# Side-chain replacements in a minibinder against a WYL domain-containing protein

A site built largely from β-strands and loops poses a mixed chemical problem: aliphatic and aromatic side chains lie among charged groups and exposed backbone, and a binder has to cover the former without leaving the latter short of partners. Here the site belongs to a WYL domain-containing protein from Acinetobacter, and the binder is a helical miniprotein of 65 residues. All structures and binding effects described are computed, and however reasonable they look, none has been measured.

Target sequence: MTIQDRKQITFQYNSKLRTVQPYKLIHHHGSWYLAAVRNDQLQLRAYRLSRIGKDCQIQYHLGQFEPDIEILKQLKNEESIWFGKEKKEIVLSVQHQAAEHFEQRQLFPEQQIMKKNDDGSLIISSRIVHQDQIKSLIRFWIPHVKVISPIELQQSVESDLKSYLEI

Starting binder: QMTIEELIEKYPKASAVFLKEGYSPEEFKEFVSYDKNGKIRFSIIGKILLAIYFDEFEEFLKENQ

Predicted starting complex, target first:
């Protein structure tokens, strides 16, 4: 495997100046993203191209860098823009009305069925990176899916519903 | 301005980058333009590809900068 030096780029992003080591362009759900490492951090991030300032500049003179092989390996195996972040376990209840759907396919990230109750309901687990991703999945299955753990996530979902209903 | 056949023939390394990223060599023109002085300008996507694949674009830049 031949690894070639690359150039850093500098751009405005959310009104802040960023210098990054670019790794990959990703097209995700109709939007373009740049997978890159910030020069002052060693963590891969996704930057939405539509929010990169028009004055994006290549650092020709002193901006050379050698890509990190472990980051390249990570990007080869990643399917999302949530790169390498620590996964958290979420435990959910599934009422009998929806249980068949969860038994027939994996609907939540890394879904496992932990228990089948006598009333036909399920206890399942999921492993996620971002709470926002799981909240949209939970909302799709309301009222048949609730979060058992962590309780803060269920409280957040309930707060959103109360706000929507203006109560 | 070069034809697409001339671009592929003269800069095969740079042209191959667009195939890796799912673009045809014909789309190369969509990522570059020329200002009133004849200097090459890159779109944001073009700048990112140039930064990632700098070695592949080096000959192109030396001759067209």
């Amino acid at each position: 495997m031949t690894i070639q030096d690359r150039k850093q780029i500098t751009f405005q992003y959310n009104s802040k100046l960023r210098t990054v080591q670019p790794y990959k362009l990703i097209h995700h759900h109709g939007s373009w993203y740049l997978a890159a490492v910030r020069n002052d951090q060693l963590q891969l991030r996704a930057y939405r191209l539509s929010r990169i300032g028009k004055d994006c500049q290549i650092q020709y003179h002193l901006g050379q860098f050698e890509p990190d092989i472990e980051i390249l390996k990570q990007l080869k195996n990643e399917e999302s823009i949530w790169f390498g972040k620590e996964k958290k376990e979420i435990v959910l209840s599934v009422q009998h009305q929806a249980a068949e759907h969860f038994e027939q396919r994996q609907l939540f990230p890394e879904q496992q069925i932990m228990k089948k109750n006598d009333d036909g309901s399920l206890i399942i687990s999921s492993r996620i990176v971002h709470q926002d991703q799981i909240k949209s999945l939970i909302r799709f299955w309301i009222p048949h899916v609730k979060v058992i753990s962590p309780i803060e996530l269920q409280q957040s979902v309930e707060s959103d519903l109360k706000s929507y209903l203006e109560i | 301005q070069m034809t697409i056949e001339e671009l592929i023939e003269k800069y095969p390394k740079a042209s191959a980058v667009f195939l890796k990223e799912g673009y045809s060599p014909e789309e190369f023109k969509e990522f570059v333009s020329y200002d009133k002085n004849g200097k090459i300008r890159f779109s944001i996507i073009g700048k990112i590809l140039l930064a990632i694949y700098f070695d592949e674009f080096e000959e192109f830049l030396k001759e067209n900068q």

At the start, the binder meets the target mainly through helix 4, which presents Ile44, Ile45, Ile48, Leu49 and Ile52 to a surface that includes target Pro22, Leu25, Leu34, Leu49 and Ile52. Each mutant is made from, and compared with, the best design so far, called the template. Replacements are always in the binder.

1. Leu49Phe is predicted to bind much more tightly and becomes the template. This helix 4 position rests against target Leu25 before and after, but the binder shifts. Binder Tyr23 now touches target Leu25 and hydrogen-bonds to its backbone, and binder Glu27 hydrogen-bonds to target His27. In exchange, binder Lys47 and Ala51 give up hydrogen bonds to the backbone of target Cys56 and Lys7, and binder Leu50 leaves target Ile58. The larger ring probably helps by reseating the binder.

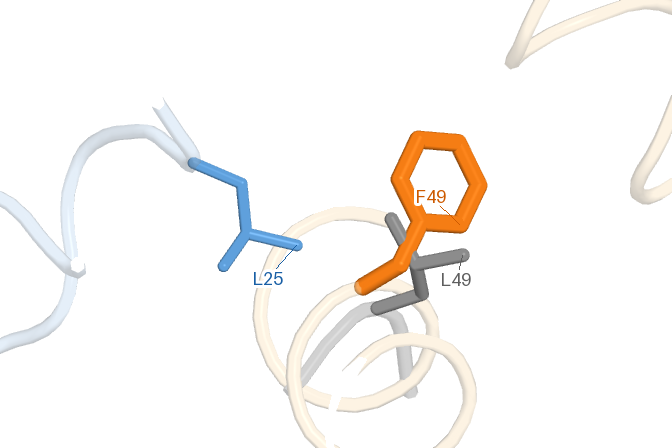
Leu49Phe beside target Leu25, with the old side chain in gray, the new one in orange and the target in blue. In every panel, a dashed line is a polar contact in that particular model; the text follows the consensus of the predictions, so the two can differ.

2. With Lys47Phe, the modelled interaction gets much weaker. The lysine, on helix 4, only grazes target Cys56 and Tyr60, whereas the ring lies against target Ile58 and Tyr60. Binder Ala51 loses its own contact with that tyrosine, so the added bulk may keep the helix from settling.

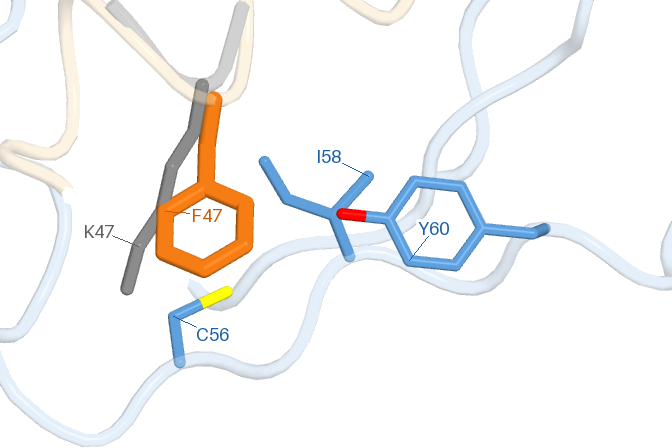
Lys47Phe with target Cys56, Ile58 and Tyr60.

3. The mutant Ile48Leu/Ile52Leu/Asp55Ala/Glu58Thr is predicted to bind more weakly. On helix 4, residue 48 loses target Leu34, residue 52 trades target Arg6 for Leu25, and the unchanged Ile45 leaves target Leu49. Alanine at loop position 55 cannot keep the aspartate's hydrogen bond to target Gln4, while position 58 has no lasting contact either way. Altered branching and the missing polar bond are both plausible costs, but they cannot be separated.

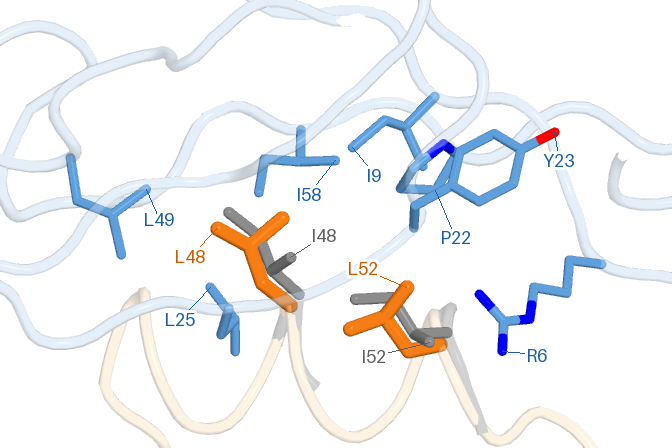
Ile52Leu and Ile48Leu among target Arg6, Ile9, Pro22, Tyr23, Leu25, Leu49 and Ile58.

4. Ile45Tyr makes the modelled interaction much weaker. Tyrosine reaches the same target residues as isoleucine, Trp32 and Leu49, but its neighbours on helix 4 suffer: binder Ile44 loses target Ile52, and binder Ile48 loses target Leu49. The ring seems too large to let the adjacent side chains stay seated.

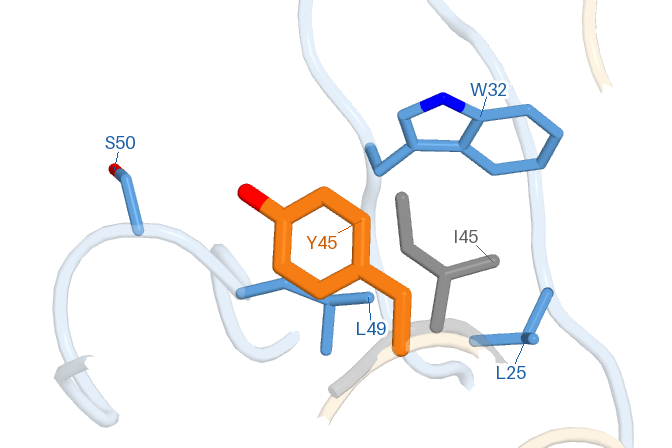
Ile45Tyr with target Leu25, Trp32, Leu49 and Ser50.

5. For Phe49Tyr, the prediction is weaker binding. The ring still meets target Leu25, but the binder shifts and the contact changes of the first mutant are reversed. Binder Tyr23 and Glu27 release target Leu25 and His27, while binder Lys47, Leu50 and Ala51 recover their original partners. The added hydroxyl, which is costly to shield from water, may be poorly accommodated in the template's arrangement.

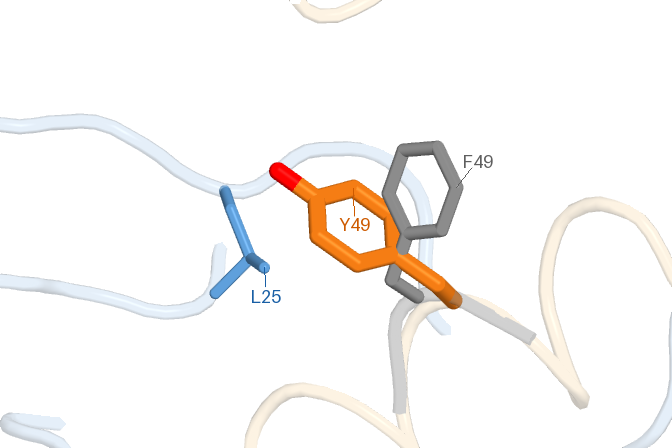
Phe49Tyr next to target Leu25.

6. Ile45Thr is predicted to bind much more weakly. Threonine keeps target Trp32 and Leu49 and even adds Leu25, yet binder Ile44 parts from target Ile52, and binder Asp55 from target Gln4. A likely cause is the hydroxyl placed among hydrophobic side chains, where proximity alone would not repay the loss of water.

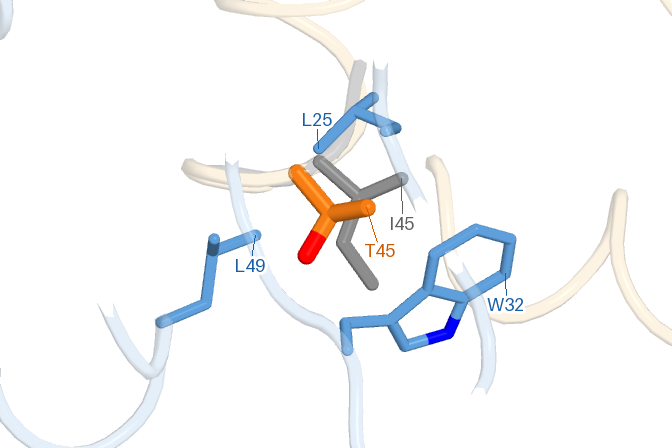
Ile45Thr with target Leu25, Trp32 and Leu49.

7. Under Glu27Asp/Glu30Ile/Phe57Val/Glu58Asp, the modelled interaction gets far weaker. In the template, Glu27 and Glu30 on helix 3 hydrogen-bond to target His27 and Trp32 respectively. On helix 5, Phe57 lies against target Lys7 and Tyr60, and Glu58 has no regular partner. The mutant cannot be placed reliably on the target, so its contacts are unknown. Shortening one helix 3 carboxylate side chain and removing the other could matter, but no single replacement can be blamed.

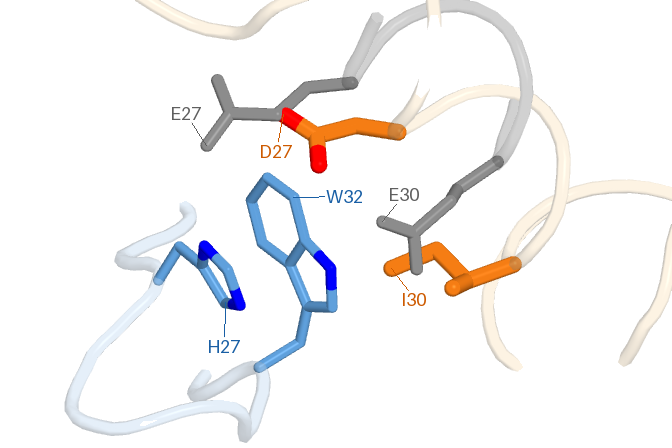
Glu27Asp and Glu30Ile with target His27 and Trp32.

8. Ile44Asp gives much weaker predicted binding. The isoleucine on helix 4 sits against target Ile52 and Ile58, while aspartate loses both and merely brushes target Gly53. A short, charged side chain is presumably a poor cover for this aliphatic patch.

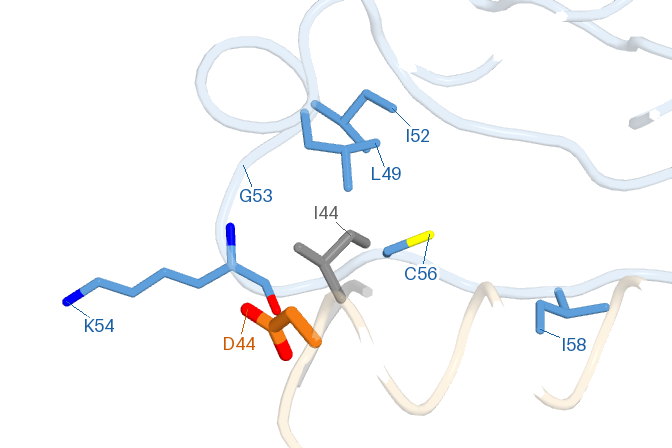
Ile44Asp near target Leu49, Ile52, Gly53, Lys54, Cys56 and Ile58.

9. Phe57Met leaves the modelled interaction essentially unchanged, and the template keeps phenylalanine. The ring's contacts with target Lys7 and Tyr60 disappear, and methionine forms no persistent ones in their place. This suggests that the aromatic packing from helix 5 contributes little on balance.

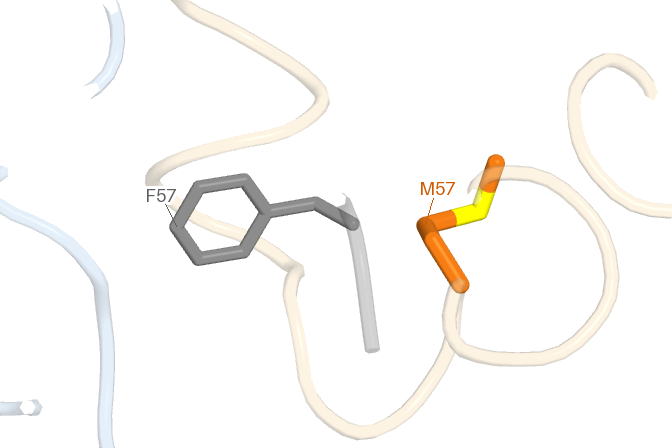
Phe57Met, with the previous binder superposed on the new pose and no target residue near enough to draw.

10. The combination Glu27Thr/Lys47His/Phe49Tyr/Phe57His is predicted to bind far more weakly. It alters side chains on helices 3, 4 and 5 that, in the template, face target residues including His27, Cys56, Leu25 and Tyr60. No dependable arrangement of the complex emerges, so new contacts cannot explain the result. Phe49Tyr is unfavorable alone, but the share of the other replacements is unknown.

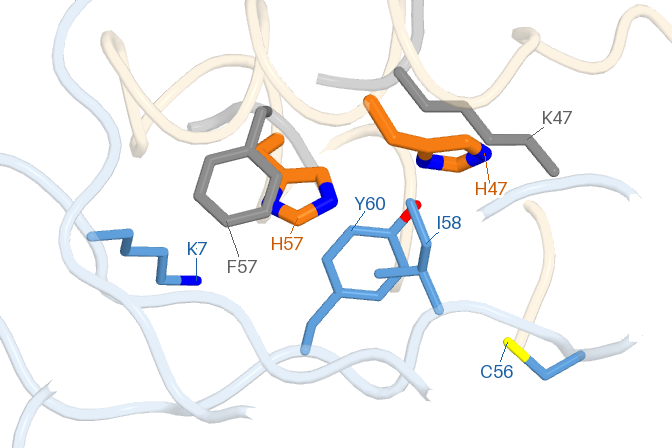
Lys47His and Phe57His with target Lys7, Cys56, Ile58 and Tyr60.

11. With Ile52Lys, the modelled interaction becomes much weaker. The helix 4 isoleucine nestles against target Arg6, Pro22, Tyr23 and Lys24, whereas the mutant's position on the target is uncertain. Lysine would remove a branched hydrophobic surface and bring positive charge near the target's arginine and lysine, and either effect could account for the loss.

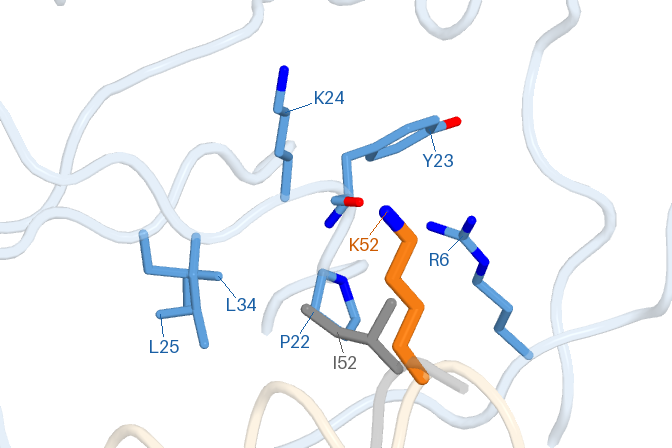
Ile52Lys superposed on the earlier design's pose, with target Arg6, Pro22, Tyr23, Lys24, Leu25 and Leu34.

12. Glu27Asn is predicted to bind more weakly. Glutamate hydrogen-bonds to target His27 and lies against both it and Trp32; the shorter asparagine holds neither. The binder shifts, its Tyr23 leaving target Leu25 and its Glu30 losing the hydrogen bond to target Trp32, while its Lys47 and Ala51 regain their bonds to the target backbone. Contact from position 27 apparently helps maintain the seating that came with Phe49.

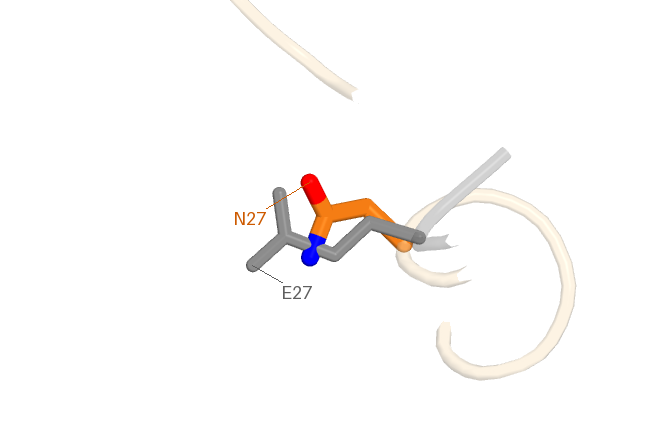
Glu27Asn, with the previous binder overlaid on the new pose and no target residue close enough to show.

13. Ile52Val makes the modelled interaction far weaker. Valine keeps target Pro22 and forms a backbone hydrogen bond to target Arg6, but no longer packs against that arginine or target Tyr23 and Lys24. Binder Asp55 also loses its packing against target Gln4. Being nonpolar and branched seems insufficient here without isoleucine's extra reach.

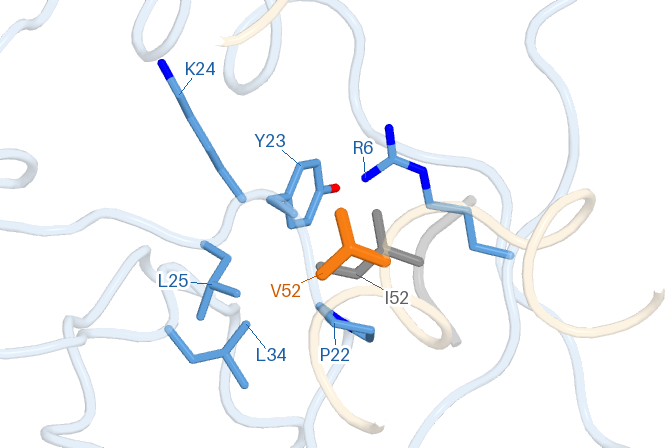
Ile52Val with target Arg6, Pro22, Tyr23, Lys24, Leu25 and Leu34.

14. With Phe57Pro, the modelled interaction gets stronger, and this mutant becomes the template. Proline retains the contacts with target Lys7 and Tyr60, and binder Glu58 now also rests on that tyrosine. Proline is often well suited to the beginning of a helix, so it may steady helix 5 and let it approach the target in a way that flexible methionine does not.

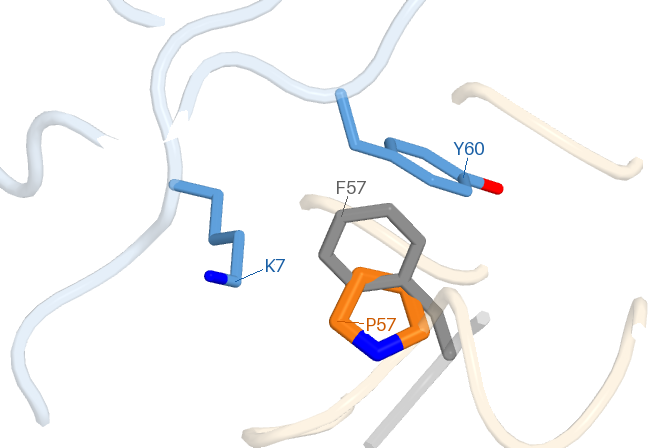
Phe57Pro with target Lys7 and Tyr60.

15. Glu27His/Phe31Leu/Ile45Val/Asp55Ser is predicted to bind more tightly and is carried forward as the template. Histidine at 27 gives up the hydrogen bond but stays against target His27 and Trp32, and valine at 45 touches target Leu25 and Leu49 as well as Trp32. Serine at 55 preserves the hydrogen bond to target Gln4 and adds a backbone hydrogen bond with target Gln64. Position 31, on helix 3, has no stable contact before or after. Binder Phe18 gains target Trp32 and binder Ile52 gains target Leu25, although binder Glu58 loses a salt bridge to target Lys7. Closer packing around target Leu25 and Trp32 may explain the gain, which belongs to the set as a whole.

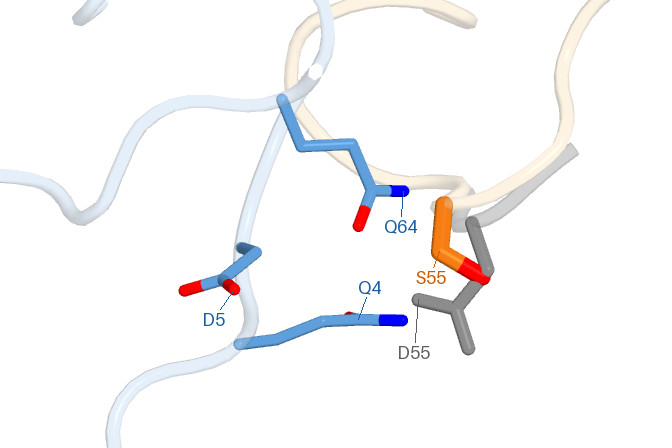
Asp55Ser with target Gln4, Asp5 and Gln64.

16. Val45Pro is predicted to bind about as tightly as the template, which keeps valine. Proline holds target Trp32 and Leu49, but binder positions 45, 48 and 49 all lose target Leu25. Meanwhile, binder Glu58 settles against target Lys7 and recovers its salt bridge, perhaps offsetting the lost packing.

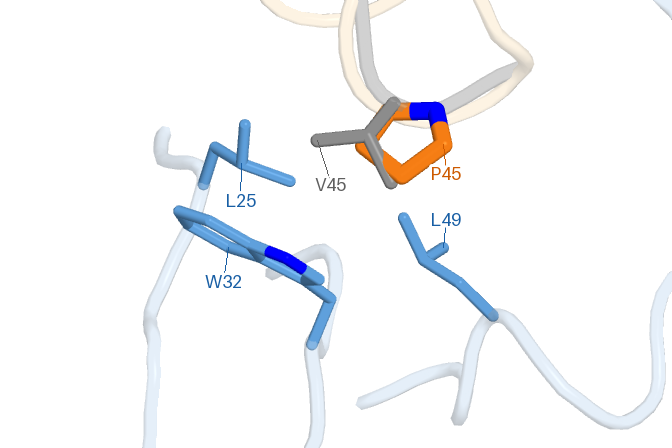
Val45Pro with target Leu25, Trp32 and Leu49.

The best design overall is mutant 15, which differs from the start by Glu27His/Phe31Leu/Ile45Val/Leu49Phe/Asp55Ser/Phe57Pro. It is predicted to bind much more tightly than the starting binder, and its interface is modelled with confidence.

Final binder: QMTIEELIEKYPKASAVFLKEGYSPEHFKELVSYDKNGKIRFSIVGKIFLAIYFSEPEEFLKENQ

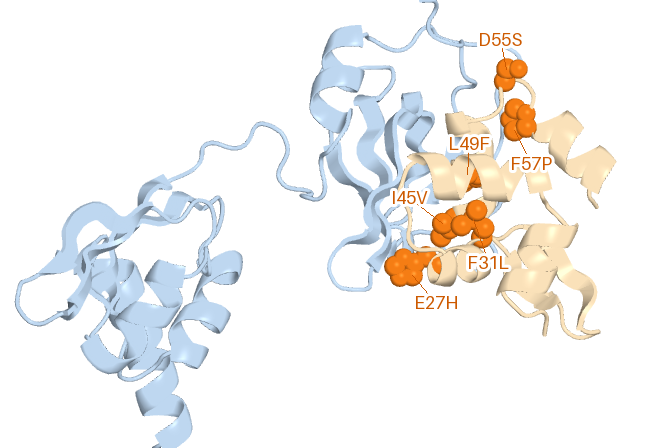
The whole final complex, with the target in pale blue, the binder in pale orange and the side chains that differ from the start as orange spheres.

For this target, the predictions favor a closely fitted hydrophobic face on binder helix 4. Isoleucine at 44 covers target Ile52 and Ile58, isoleucine at 48 reaches target Ile9, Leu25, Leu34, Leu49 and Ile58, and isoleucine at 52 spans target Pro22 to Leu25. Position 49 does best with phenylalanine against target Leu25, while position 45 suits a compact nonpolar residue beside target Trp32.

Around that core, the favored design encloses target Trp32 with binder Phe18, Tyr23, His27 and Glu30, and bonds the same tyrosine to the backbone of target Leu25. Position 27 appears to need a side chain that reaches target His27 and Trp32, as glutamate and histidine do. At the other edge, the models favor a small hydrogen-bonding residue at 55 for target Gln4, and proline at 57 against target Lys7 and Tyr60. They argue against aspartate at 44, tyrosine or threonine at 45, phenylalanine at 47, a ring hydroxyl at 49, lysine or the shorter valine at 52, and asparagine at 27.